The target was a RelE/ParE family toxin from a type II toxin-antitoxin system of Armatimonas. Its binding site was largely helical, with small nonpolar residues lying between an acidic patch and an arginine.

Target sequence: MTWVVLRTERAEIDIDQLASRVARLRGPEYVGRWDEGLSVAIDSLADFPGPRSFPRNIEESERRRAEVRVRLYNGPDKKPATSVACHIFFALYDPTQGEETGRVLVLRVIGTRTQAASDVLKGTDSSNDEP

Starting minibinder, 94 residues: EEEEEEEEEEEIEYLEELLEEVEEEEEDESENPEEKAKKIYKLLVKLMKLVNKKLRKIEANNGGGFSKEDKEKFEKLLQKAIKLYRRYLRKRKQ

Backbone model:
């Protein structure tokens, strides 16, 4: 089974906002490495053993009615840096009929120290009124 | 202190002009994305140096002329520069 990794517009906005804070905290050379490392962490969600190797977030899965999992990104260096760390929230969608490619959809990227994750996620819940 | 504030405002205006120039060059798709990323990176470095200079003045003198309005203006400028930098880094990977 193969996976394609996609990012929502909201996730890109999240990353832009985090990158601005990272640049202020650690400087411009660091933010470039931080952004590259984050891109690898996102893109590699599809790599062996697969996106289901990451822990499921039960609350977000129920709220969004989807399989939501979370990956921790600790910054670009070997030593974790909690001030620039973030959680990558992503949803999994199995292949449609006859296809072998599933989708990994990055929903949000939330800094670990900035705001309560539930408050930020509630304010950006994309659920619509259902028919 | 007034002379310092004038110099810093001039630096902010200069950086704003440079960012506008980069945005205009973005509409000219003939330019290499890697070269654009380098230009934006240099602007980002200058912006961050100005921020650090302001923060050290605030620590040393408790209110070195950094108004709430000026902070907001600078933060918006930094966010714009970061967004452009990330955009061209992504184009470079194509």
């Amino acid at each position: 089974m193969t996976w394609v990794v996609l990012r929502t517009e909201r996730a890109e906005i999240d990353i832009d906002q985090l990158a601005s804070r990272v640049a202020r905290l650690r400087g411009p050379e660091y933010v470039g490495r931080w952004d590259e490392g984050l891109s690898v962490a996102i893109d590699s969600l599809a790599d062996f053993p697969g996106p289901r190797s990451f822990p499921r977030n039960i609350e977000e899965s129920e709220r969004r009615r989807a399989e939501v999992r979370v990956r921790l990104y600790n910054g670009p260096d070997k030593k974790p840096a909690t001030s620039v760390a973030c959680h990558i929230f992503f949803a999994l969608y199995d292949p449609t009929q006859g296809e072998e490619t599933g989708r990994v959809l990055v929903l949000r990227v939330i800094g670990t120290r900035t705001q309560a994750a539930s408050d930020v996620l509630k304010g950006t819940d994309s659920s619509n009124d259902e028919p | 202190e007034e002379e310092e504030e004038e110099e810093e405002e001039e630096e902010i205006e200069y950086l704003e002009e440079l960012l506008e120039e980069v945005e205009e060059e973005e509409e000219d798709e003939s330019e290499n994305p890697e070269e654009k990323a380098k230009k934006i990176y240099k602007l980002l470095v200058k912006l961050m140096k100005l921020v650090n200079k302001k923060l050290r003045k605030i620590e040393a003198n408790n209110g070195g002329g950094f108004s709430k309005e000026d902070k907001e203006k600078f933060e918006k400028l930094l966010q714009k520069a970061i967004k452009l930098y990330r955009r061209y880094l992504r184009k470079r990977k194509q």

On binder helix 2, Tyr41, Leu44, Val45 and Met48 gathered around target Pro28. On helix 3, Glu75 and Leu78 met target Arg24, Ile82 covered Ala19 and Ala23, and Lys83 and Arg86 faced the acidic patch. Nothing was tested experimentally; all structures and binding effects were computed. Each mutant was built on and compared with the current lead, initially this starting design.

## Positions 82 and 86

Ile82 to Met with Arg86 to Lys was predicted to be severely damaging. No reliable binding mode emerged. Arg86 had formed salt bridges with target Glu12, Asp16 and Asp35, which lysine's single amine may be unable to span, although either substitution could have been responsible.

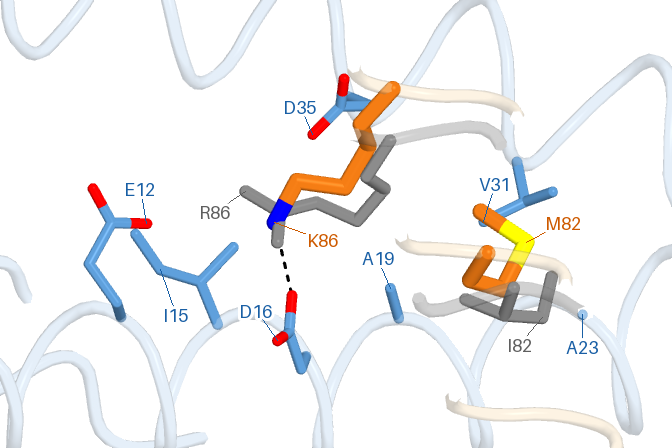
Arg86 to Lys and Ile82 to Met (old side chains gray, new orange) near target Glu12, Asp16, Ala19 and Asp35 (blue). Here and below, any dashes link polar atoms that lie close in one sampled model; a bond that most other predictions lack is treated as absent in the text.

## Position 48

With Met48 to Gln, computed binding went down. Methionine had rested against target Ala23 and Pro28, whereas the mutant could not be placed with confidence. A polar amide probably suited this nonpolar surface less well.

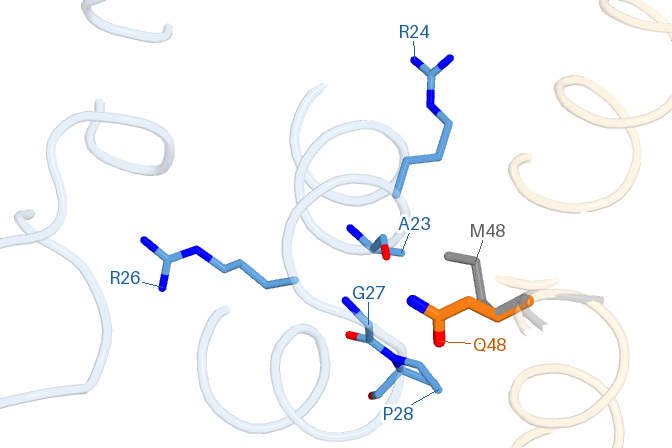
Met48 to Gln, overlaid on the earlier pose, near target Ala23 and Pro28.

## Positions 78 and 85

Leu78 to Phe with Tyr85 to Lys gave a much poorer predicted binder. Leucine had lain against target Arg24, and tyrosine had grazed Gly32. The new complex was too uncertain to distinguish the effects of added bulk and added charge on helix 3.

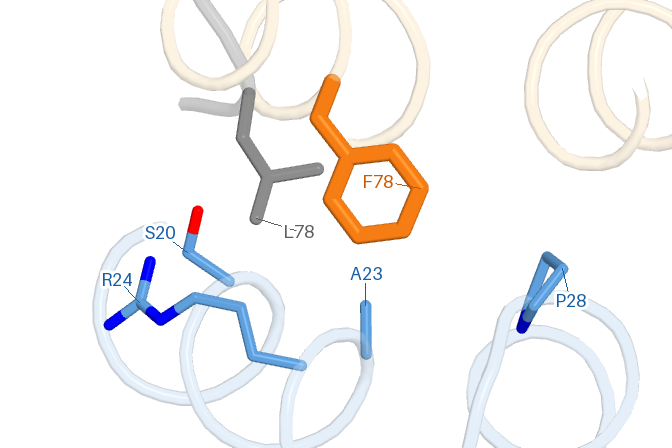
Leu78 to Phe near target Ala23 and Arg24.

## Positions 48 and 86

The predicted effect of Met48 to Ile with Arg86 to Gln was strongly negative, and no dependable pose remained. Neutral glutamine cannot replace arginine's salt bridges to the acidic patch, a plausible cause, though the branched isoleucine may also have contributed.

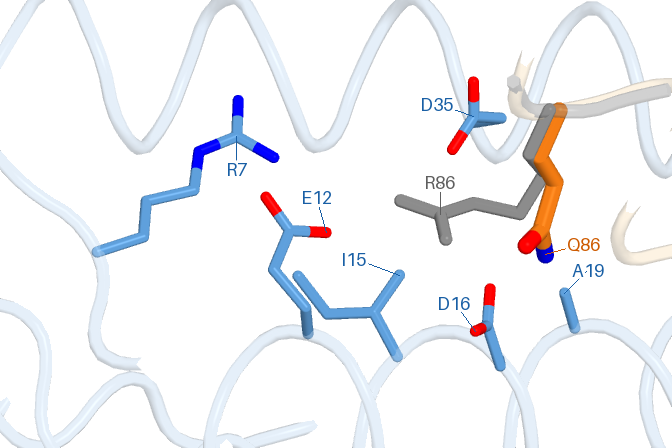
Arg86 to Gln, overlaid on the earlier pose, near target Glu12, Asp16 and Asp35.

## Position 86

Arg86 to Asn alone sent computed binding sharply down, leaving the binder's placement unresolved. Arginine had joined the target's carboxylates while lying against Ile15. Its reach and charge therefore appeared important, despite the like charge of target Arg7 nearby.

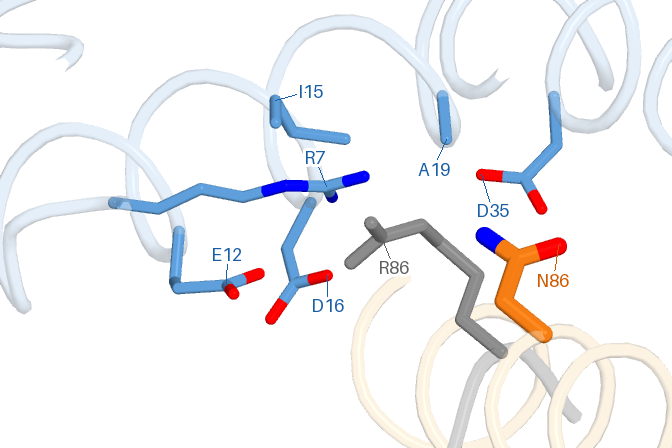
Arg86 to Asn near target Arg7, Glu12, Asp16 and Asp35.

## Positions 75 and 85

Glu75 to Leu with Tyr85 to Glu was computed to be highly unfavorable. The first substitution removed a salt-bridge partner of target Arg24, and the second may have brought negative charge too near target Asp35. Without a trustworthy pose, both explanations remained tentative.

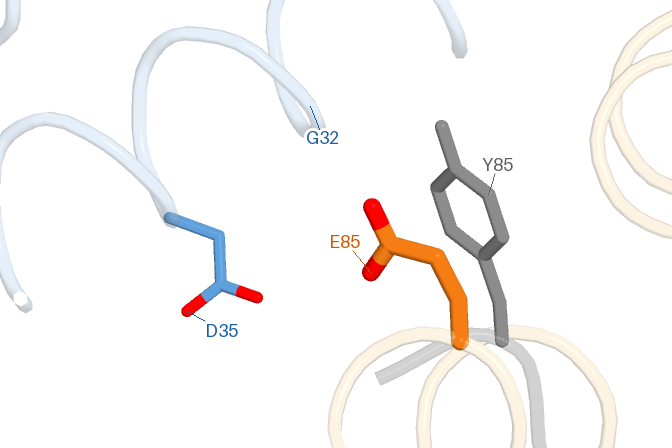
Tyr85 to Glu near target Gly32 and Asp35.

## Positions 82 and 83

Computed binding fell steeply for Ile82 to Arg with Lys83 to Gln, and no convincing complex formed. Isoleucine had covered target Ala19 and Ala23, while lysine had touched Asp16. Placing charge over the alanines and removing it beside the aspartate may both have been mismatches.

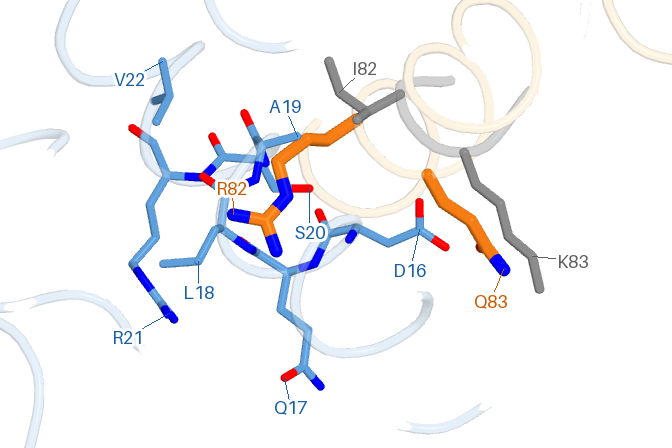
Ile82 to Arg and Lys83 to Gln, overlaid on the earlier pose, near target Asp16, Ala19 and Ser20.

## Positions 41 and 86

Tyr41 to Met with Arg86 to Asn produced a far poorer predicted binder of uncertain orientation. Tyrosine had contacted target Pro28 and Glu29, but since the asparagine alone had been so damaging, little could be learned about position 41.

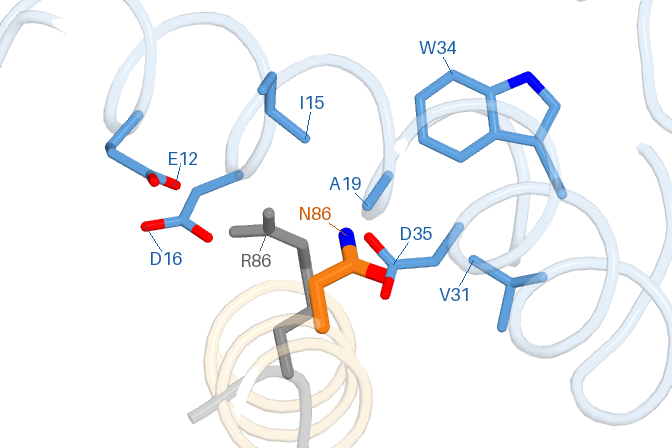
Arg86 to Asn, overlaid on the earlier pose, near target Glu12, Ile15, Asp16 and Asp35.

## Positions 45 and 57

Val45 to Ile with Lys57 to Glu was predicted to be advantageous, and this mutant became the current lead. Valine had sat against target Pro28; isoleucine only brushed Pro28 and Glu29, and neither residue at 57 made steady contact.

Elsewhere on helix 2, Tyr41 and Leu44 lost their packing, while Lys49 gained contact with target Pro28 and a salt bridge to Glu29, and Asn52 hydrogen-bonded to the backbone of target Ala23. This shift may explain the gain, which could not be assigned to either substitution.

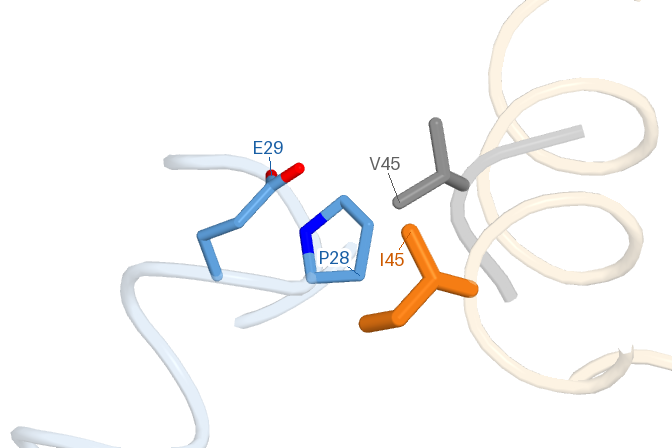
Val45 to Ile near target Pro28 and Glu29.

## Positions 48 and 85

Met48 to Leu with Tyr85 to Trp had a large negative predicted effect. Leucine kept the contact with target Pro28. Tyrosine had covered target Val31 and Gly32 in the current lead, but tryptophan retained only Gly32. The larger ring may have fitted poorly, though it was not tested alone.

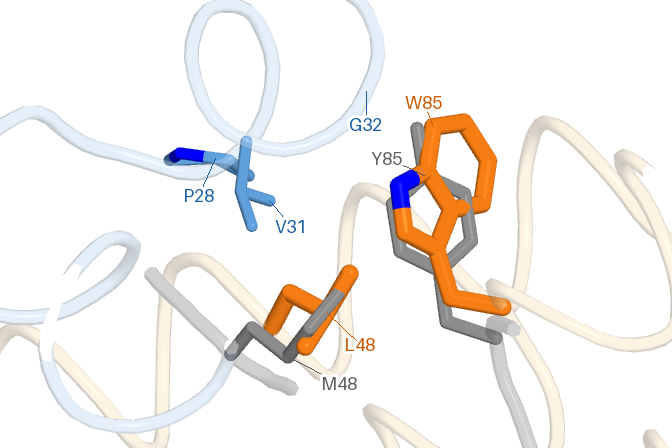
Tyr85 to Trp and Met48 to Leu near target Pro28, Val31 and Gly32.

## Positions 49 and 55

Lys49 to Ala with Leu55 to Tyr was computed to be unfavorable. Alanine gave up the salt bridge to target Glu29 and scarcely reached Pro28. Tyrosine, like leucine, lay against target Arg24, but binder Glu59 lost its bridge to that arginine. Either missing ion pair could have mattered.

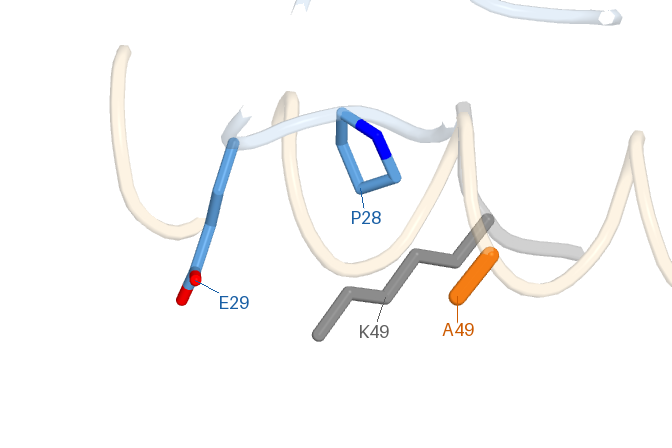
Lys49 to Ala near target Pro28 and Glu29.

## Position 48 again

Met48 to Val was predicted to be tolerated, with little change, and was not carried forward. Valine preserved the packing against target Pro28. Set beside the glutamine result, this suggested that nonpolar character mattered more here than length.

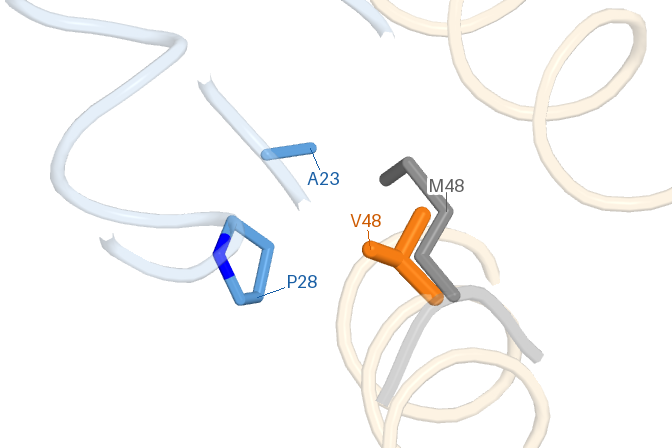
Met48 to Val near target Ala23 and Pro28.

## Position 93

With Lys93 to Arg, computed binding went up greatly, making this mutant the current lead. Lysine, at the end of helix 3, had only skimmed target Glu36. Arginine formed a salt bridge with target Asp35 and a hydrogen bond to Ser39, probably because its broad guanidinium group could serve both partners.

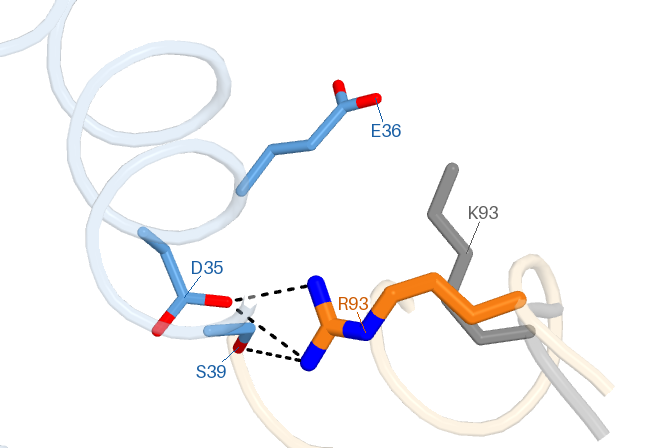
Lys93 to Arg near target Asp35, Glu36 and Ser39.

## Positions 82 and 89

Ile82 to Met with Leu89 to Ser was predicted to be very damaging, leaving no credible pose. Isoleucine had fitted against target Ala19, Ser20 and Val31, and leucine against Gly32 and Asp35. A flexible methionine, a small polar serine or both may have loosened the seating of helix 3.

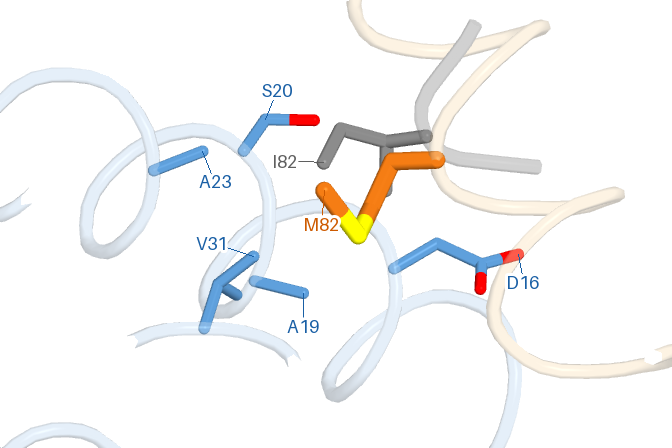
Ile82 to Met near target Ala19, Ser20 and Val31.

## Position 89

Leu89 to Phe yielded a much poorer predicted binder. Phenylalanine kept neither of leucine's contacts with target Gly32 and Asp35, and binder Tyr85 lost target Val31. A new salt bridge from binder Arg90 to target Glu12 did not compensate. The rigid ring probably could not settle where leucine had.

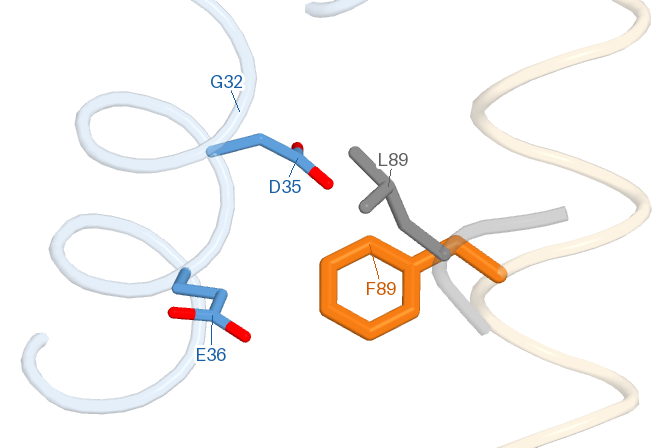
Leu89 to Phe near target Gly32, Asp35 and Glu36.

## Positions 38 and 56

The predicted effect of Lys38 to Arg with Arg56 to Asp was positive, and both helix 2 substitutions entered the current lead. Position 38 had no stable target contact before or after. Arg56 had hydrogen-bonded to the backbone of target Arg24, whereas aspartate formed a salt bridge with its side chain. Arg24 also gained hydrogen bonds with binder Asn52 and lost its bridge to binder Glu75. The charge reversal seemed the likelier cause, but was not isolated.

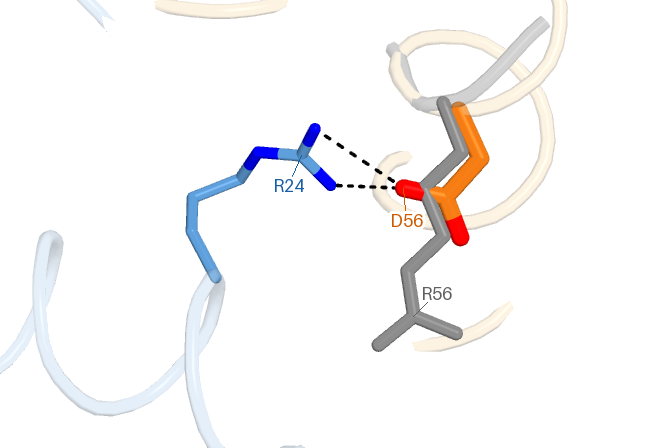
Arg56 to Asp beside target Arg24, with the old binder overlaid on the new pose.

## Positions 25 and 79

Glu25 to Leu with Gln79 to Phe left computed binding essentially unchanged, and neither was retained. Position 25, on helix 1, made no lasting contact either way. On helix 3, glutamine had grazed target Ser20, while phenylalanine lay against Asp16 and Gln17, polar residues that may offer a ring little reward.

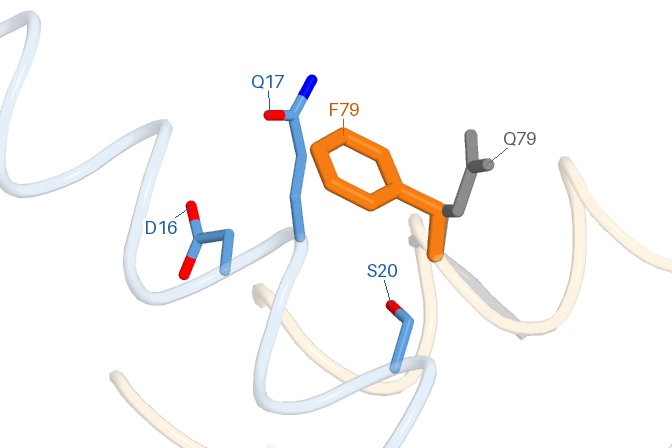
Gln79 to Phe near target Asp16, Gln17 and Ser20.

## What the predictions favored

The best design carried Lys38 to Arg, Val45 to Ile, Arg56 to Asp, Lys57 to Glu and Lys93 to Arg. It was a far better predicted binder than the start, with a confidently modelled interface.

Final sequence: EEEEEEEEEEEIEYLEELLEEVEEEEEDESENPEEKARKIYKLLIKLMKLVNKKLDEIEANNGGGFSKEDKEKFEKLLQKAIKLYRRYLRKRRQ

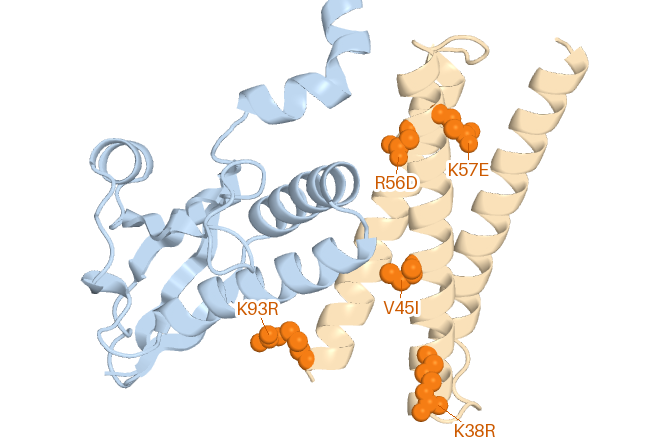
The final complex, with the target pale blue, the binder pale orange and substituted side chains as orange spheres.

On binder helix 2, the predictions favored nonpolar side chains at 45 and 48 against target Pro28, with Lys49 pairing with target Glu29. Target Arg24 was best surrounded by a mixture of binder residues: acidic Asp56 and Glu59, hydrogen-bonding Asn52, and aliphatic Leu55 and, from helix 3, Leu78.

Along helix 3, they favored Ile82, Tyr85 and Leu89 over the target surface around Ala19, Val31 and Gly32, and arginine at 86 facing target Glu12, Asp16 and Asp35. Arginine was also strongly preferred to lysine at 93, although its contacts were not among the steady ones in the final complex. The clearest things to avoid were a short neutral residue at 86, a polar one at 48 and an aromatic ring at 89. Replacements at 78, 82 and 85 also fared poorly in the predictions, but were only tried alongside other substitutions.